A glutamine on a helical face of the target sits among aromatic and aliphatic side chains of the starting binder. The target is an LprI-like N-terminal domain-containing protein (a lysozyme inhibitor family) from Hyphomicrobiales, and the binder is a nanobody, numbered sequentially along its chain. Every structure and binding outcome here is computed, and none is measured.

Target: MRRLLLSACLVVLAAGSAAQAQECDRSDDSQSMMTICAGADYQAADAKLNAAYQDLVGRNDDKSNKLLQTAQRAWITFRDAECAYTTADSEGGSIHPMEVSQCLTELTNERIKQLTSGANCQEGDVSCDSPNEDEGDDPQ

Starting nanobody: EVQLVESGGGLVQAGGSLRLSCAASGSTISTSFVGWYRQAPGKQRVVVASIASTGIAFYSNSVKGRFTISRDNAKNTVYLQMNSLKPEDTAVYYCWLVDEDYDLYWGQGTQVTVSS

Backbone model:
Amino acid sequence: MRRLLLSACLVVLAAGSAAQAQECDRSDDSQSMMTICAGADYQAADAKLNAAYQDLVGRNDDKSNKLLQTAQRAWITFRDAECAYTTADSEGGSIHPMEVSQCLTELTNERIKQLTSGANCQEGDVSCDSPNEDEGDDPQ
Amino acid sequence: EVQLVESGGGLVQAGGSLRLSCAASGSTISTSFVGWYRQAPGKQRVVVASIASTGIAFYSNSVKGRFTISRDNAKNTVYLQMNSLKPEDTAVYYCWLVDEDYDLYWGQGTQVTVSS
Repeated sequence: MRRLLLSACLVVLAAGSAAQAQECDRSDDSQSMMTICAGADYQAADAKLNAAYQDLVGRNDDKSNKLLQTAQRAWITFRDAECAYTTADSEGGSIHPMEVSQCLTELTNERIKQLTSGANCQEGDVSCDSPNEDEGDDPQ
Repeated sequence: EVQLVESGGGLVQAGGSLRLSCAASGSTISTSFVGWYRQAPGKQRVVVASIASTGIAFYSNSVKGRFTISRDNAKNTVYLQMNSLKPEDTAVYYCWLVDEDYDLYWGQGTQVTVSS
């Protein structure tokens, strides 16, 4: 009796898992690598935005956090619509994924600046209307 | 309805380790941003660690190198491995989740007490 095991294997596709993930190599100027790097830039910017948002949530009271949540949800809607609009001319083309990632990154970096601008209410910032004090690390 | 249930807290001696778990239901952690706050008595909540849906993790400077955040998407659970614990790490630890719509959820907290 012969048993053929073609078990075919289930290759552990796993083998490919680490090798599959192409790391961003900024010395490679091929279009496919530039797309990978633009995606990595967006992922990094998005993670920074989330960290900035979470830092505010931890410092804010509940009322301020509800307003922040409302603002953030509106911003997500704007971001997606704006990037769909500004990249529409390349839709279906090979550069489109890269352009979408670049647009998302740009808007995300601006949002990070907006979320962190009030957190630097320290010496010399007249918009906070505070005297210059040497407060150490105990903000009021 | 989204629910977050923390577990794994307790009393431990300085230098010891604990692993916190946060099991989510009603939302999917693989598409969410999740993390851990802690709050000591009389203090503001502070971020300890967070992990993006992509797996990128962030740590506060006070825990970097000692704590590791991770997730298991199949169990819909986030973990905080806490090593080299110090008395200053004593706090209630809260899991939180931000979904794709930026809705915020957090659990009831789990107490961690580090004795010297």

The glutamine is target Gln54, which meets binder Tyr37, Val47 and Trp96. CDR2 lies near target Ala47, and CDR3 reaches target Tyr53 and Arg73. Each mutant is built on the best design so far, called the working design.

## Mutant 1: position 101

Engineered into the starting nanobody, asparagine in place of Asp101 is predicted to tighten binding. This CDR3 residue hydrogen-bonds to target Arg73 through its own backbone both before and after. A negative charge disappears and the pose shifts, but the contacts do not explain the gain. Asn101 enters the working design.

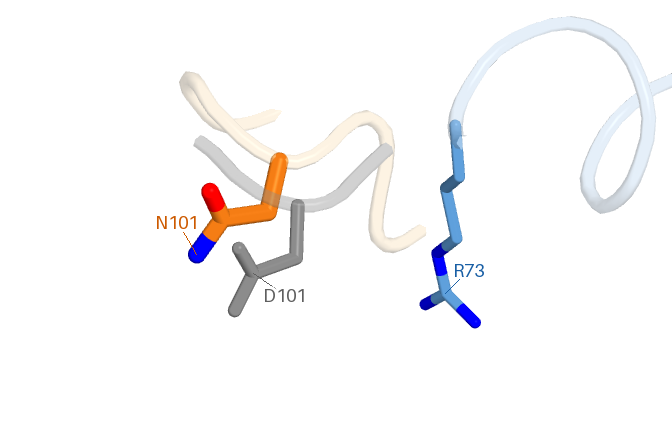
Asparagine in place of Asp101 beside target Arg73, with the old side chain gray, the new one orange and the target blue. In every panel, a dashed line is a polar contact in that particular model; some don't hold up in repeat predictions, and the text doesn't count them.

## Mutant 2: positions 33, 54 and 58

If tyrosine in place of Phe33 and glutamine in place of both Thr54 and Phe58 are introduced, binding is expected to weaken. Phe33, in CDR1, lies against target Asp46, Ala47 and Asn50. In CDR2, Thr54 meets target Gln43, and Phe58 covers target Ala47, Lys48 and Ala51. The more polar mutant has no reliable pose, and no single edit can be blamed.

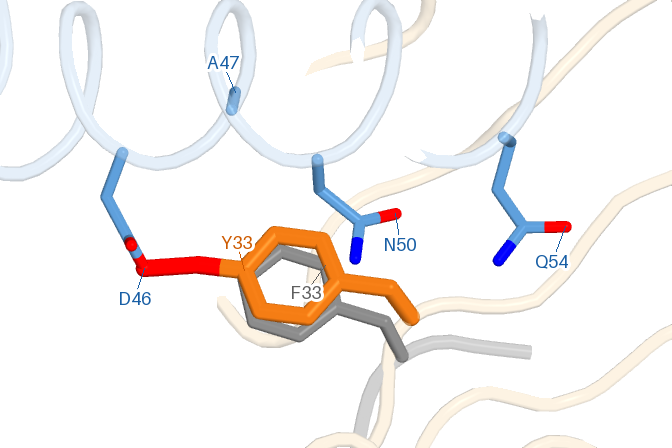
Tyrosine in place of Phe33, with target Asp46, Ala47, Asn50 and Gln54.

## Mutant 3: position 33

Here isoleucine in place of Phe33 sharply lowers predicted binding. The ring's contacts with target Asp46, Ala47 and Asn50 give way to an uncertain pose. Isoleucine is also hydrophobic, so the flat ring's shape or reach probably matters. Phe33 stays.

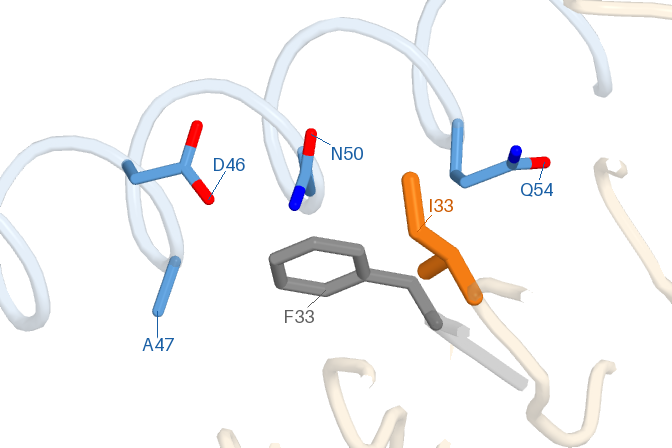
Isoleucine in place of Phe33, with target Asp46, Ala47, Asn50 and Gln54.

## Mutant 4: position 98

Due to leucine in place of Val98, the modelled interaction is greatly reinforced. Valine at this CDR3 position reaches only target Gln54, whereas leucine also meets target Asn50 and Tyr53, plausibly filling space along the helix. Binder Tyr37 gains a hydrogen bond to the backbone of target Gly58, while binder Ala52 slips off target Ala47. Leu98 is carried forward.

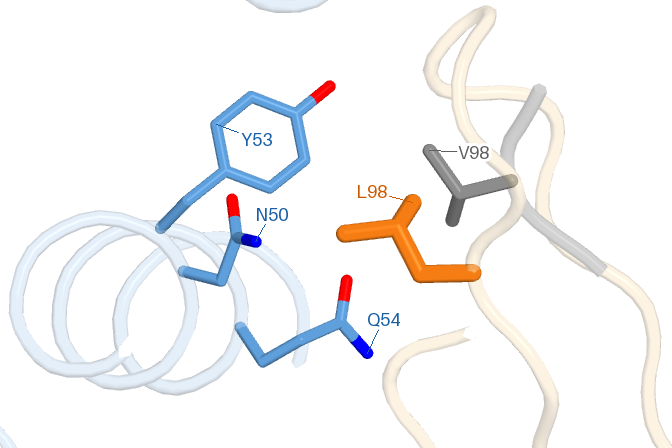
Leucine in place of Val98, with target Asn50, Tyr53 and Gln54.

## Mutant 5: positions 33, 54 and 98

The mutant with aspartate in place of Phe33, isoleucine in place of Thr54 and phenylalanine in place of Leu98 is predicted to have much lower affinity. It finds no dependable pose. Phe33 and Leu98 both rest on target Asn50 and Gln54 in the working design, and Thr54 on target Gln43. Losing the ring at 33 is a likely contributor, given mutant 3.

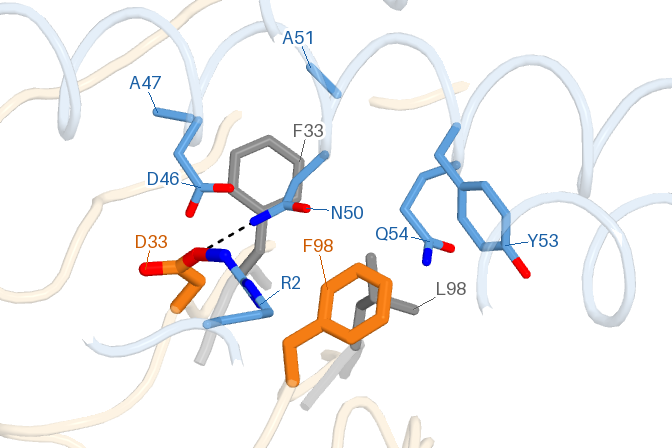
Aspartate in place of Phe33 and phenylalanine in place of Leu98, with target residues including Asn50, Tyr53 and Gln54.

## Mutant 6: positions 34, 52 and 58

Introduced into the working design, methionine in place of Val34, serine in place of Ala52 and isoleucine in place of Phe58 produce no net change in predicted binding. Position 34 makes no lasting target contact, and 52 still grazes target Ala47. Isoleucine covers target Ala47, Lys48 and Ala51 as the ring does. Elsewhere, the binder gains packing but its Arg45 loses hydrogen bonds to the target backbone. Nothing is kept.

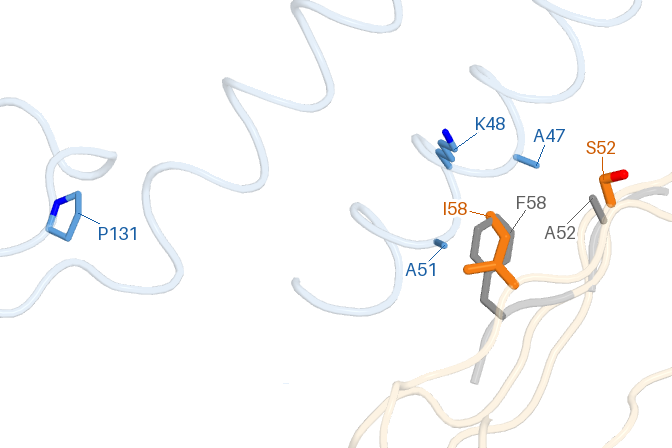
Isoleucine in place of Phe58 and serine in place of Ala52, with target Ala47, Lys48 and Ala51.

## Mutant 7: positions 98, 101 and 102

Engineered together, valine in place of Leu98, glutamate in place of Asn101 and asparagine in place of Tyr102 greatly loosen predicted binding. Tyr102 normally hydrogen-bonds to target Asn50 and Gln72 and lies against target Tyr53 and Ile76, a span asparagine is probably too short to cover. The mutant also undoes the leucine edit and restores a charge at 101, so its uncertain pose has several possible causes.

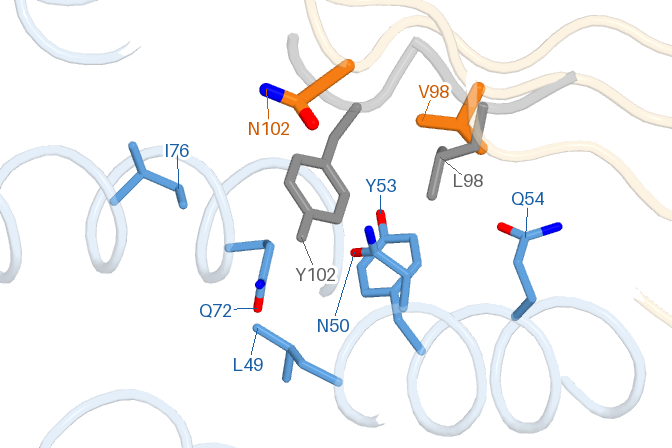
Asparagine in place of Tyr102 and valine in place of Leu98, laid onto the earlier pose near target Asn50, Tyr53, Gln72 and Ile76.

## Mutant 8: position 54

If valine in place of Thr54 is introduced, binding is expected to stay about the same. These similarly shaped side chains both rest on target Gln43, suggesting that the hydroxyl adds little. Thr54 remains.

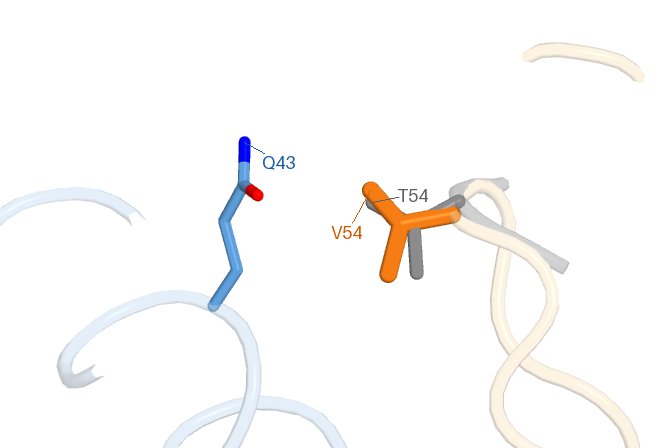
Valine in place of Thr54, with target Gln43.

## Mutant 9: position 52

Here serine in place of Ala52 keeps predicted binding steady. A glancing contact with target Ala47 becomes closer packing, apparently too small a change to matter. The working design is unchanged.

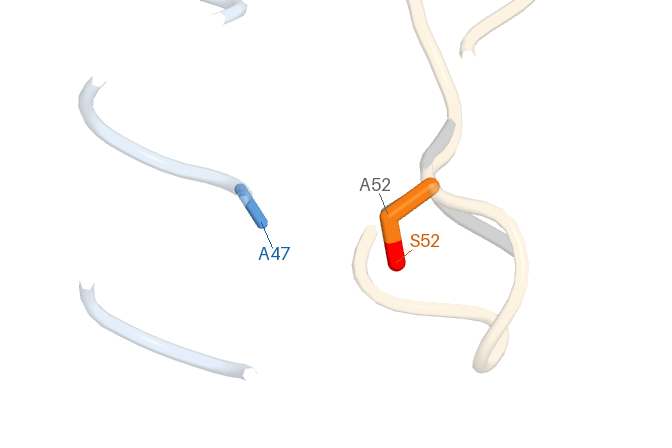
Serine in place of Ala52, with target Ala47.

## Mutant 10: position 57

With threonine in place of Ala57, the modelled interaction is undisturbed. Neither side chain at this CDR2 position makes lasting contact with the target, although binder Val47 picks up packing on target Gln54. Ala57 stays.

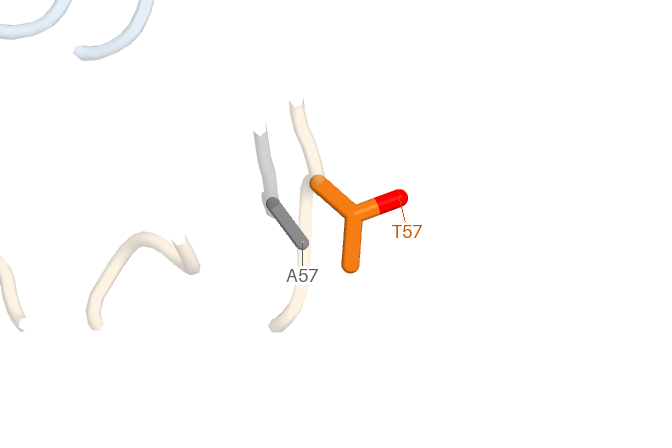
Threonine in place of Ala57, with no target residue near enough to draw.

## Mutant 11: positions 52, 99 and 104

The mutant with serine in place of Ala52, threonine in place of Asp99 and serine in place of Leu104 is predicted to have higher affinity. Ser52 settles against target Ala47, and 99 remains off the target. Position 104 trades light contact with target Gln54 and Val57 for light contact with target Gln69. Binder Phe33, Tyr37 and Val47 gain packing as some framework hydrogen bonds disappear.

Ser52 alone is neutral, so the CDR3 edits or the combination probably matter, though the contacts give no clear reason. All three are carried forward.

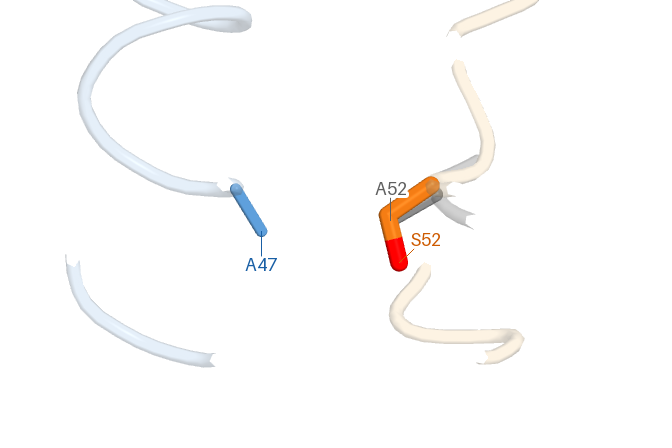
Serine in place of Ala52, with target Ala47.

## Mutant 12: position 103

Introduced into the working design, tyrosine in place of Asp103 produces no net change in predicted binding. The salt bridge from CDR3 to target Arg73 becomes a hydrogen bond and packing against the same arginine, which seem to compensate. Asp103 remains.

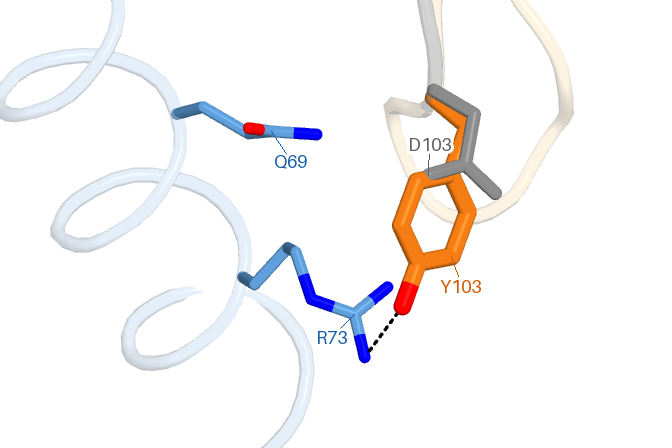
Tyrosine in place of Asp103, with target Gln69 and Arg73.

## Mutant 13: position 103

Engineered into the working design, glutamate in place of Asp103 preserves predicted binding. The salt bridge to target Arg73 survives, presumably because these flexible side chains absorb the extra length. The edit is not kept.

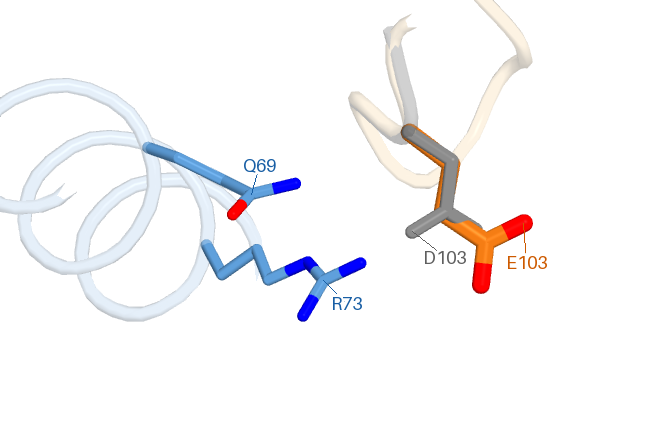
Glutamate in place of Asp103, with target Gln69 and Arg73.

## Mutant 14: positions 33, 35 and 50

If aspartate in place of Phe33, serine in place of Gly35 and leucine in place of Ser50 are introduced, binding is expected to weaken greatly. Asp33 hydrogen-bonds to target Asn50 but loses the ring's packing on target Ala47, Ala51 and Gln54. Ser35 gains a hydrogen bond to that glutamine, while Leu50 trades one for packing.

The pose shifts, bringing new contacts near target Gly124 and pulling binder Tyr37, Val47 and Ala49 off target Gln54. Ring loss and crowding around the glutamine may both contribute.

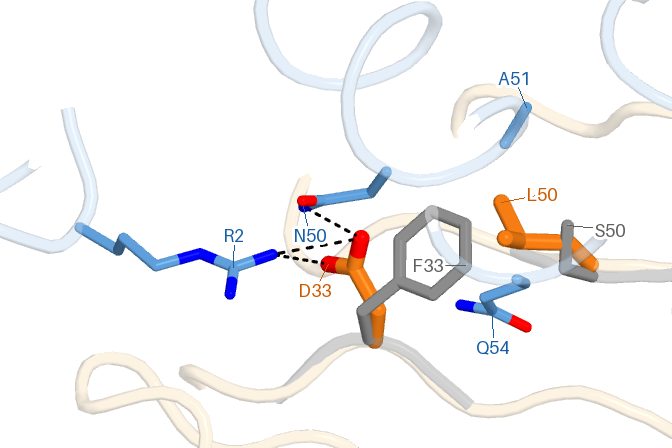
Aspartate in place of Phe33 and leucine in place of Ser50 near target Asn50, Ala51 and Gln54, with the old binder laid onto the new pose.

## Mutant 15: position 58

Here glutamine in place of Phe58 keeps predicted binding steady. Packing on target Ala47, Lys48 and Ala51 gives way to a hydrogen bond with the backbone of that Ala47, and binder Ser50 loses its bond to target Gln54. The ring appears dispensable, which points to the other edits in mutant 2. Phe58 stays.

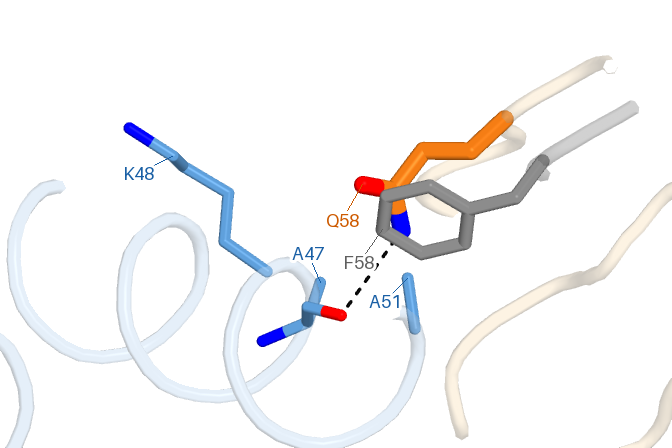
Glutamine in place of Phe58, with target Ala47, Lys48 and Ala51.

## Mutant 16: positions 54, 98 and 101

Due to serine in place of Thr54, phenylalanine in place of Leu98 and glutamate in place of Asn101, the modelled interaction is undermined. Ser54 only brushes target Gln43. Phe98 still meets target Asn50 and Tyr53, and Glu101 keeps the backbone bond to target Arg73. However, binder Phe33, Ala49 and Tyr102 each lose contact with part of the site. Bulk at 98 or charge at 101 could contribute, but neither is isolated.

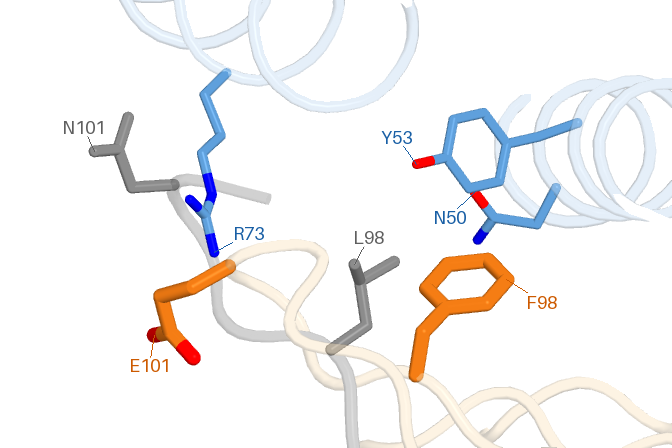
Phenylalanine in place of Leu98 and glutamate in place of Asn101, with target Asn50, Tyr53 and Arg73.

## The final design

Mutant 11 is the overall best, carrying Ser52, Leu98, Thr99, Asn101 and Ser104. It has a confidently modelled interface and is predicted to bind far better than the start.

Final nanobody: EVQLVESGGGLVQAGGSLRLSCAASGSTISTSFVGWYRQAPGKQRVVVASISSTGIAFYSNSVKGRFTISRDNAKNTVYLQMNSLKPEDTAVYYCWLLTENYDSYWGQGTQVTVSS

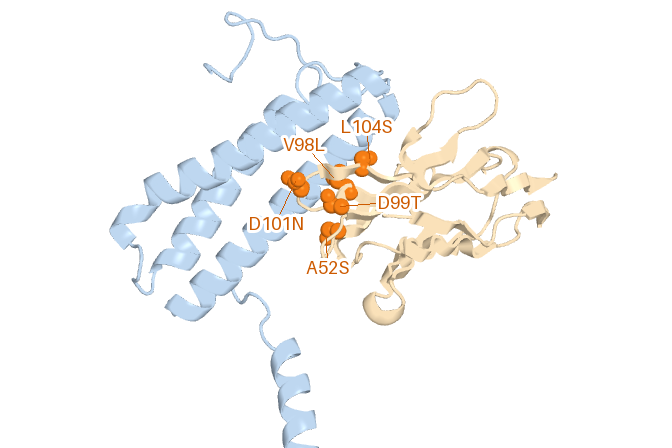
The final complex, with the target pale blue, the binder pale orange and the side chains that differ from the start as orange spheres.

The predictions favor close packing on the target helix running from Ala47 to Val57. On the binder, that means phenylalanine at 33 and leucine at 98, with Tyr37, Val47, Ser50 and Trp96 around target Gln54. Tyr102 spans target Asn50, Tyr53, Gln72 and Ile76, though it is never edited alone. Near target Arg73, asparagine is favored over aspartate at 101, while 103 accepts aspartate, glutamate or tyrosine. Binder positions 52, 54, 57 and 58 tolerate the single edits tried.

The predictions argue most clearly against replacing Phe33 or shortening Leu98 to valine. With less certainty, since these edits come only in combinations, they also disfavor phenylalanine at 98, glutamate at 101, asparagine at 102 and added bulk at 35 and 50.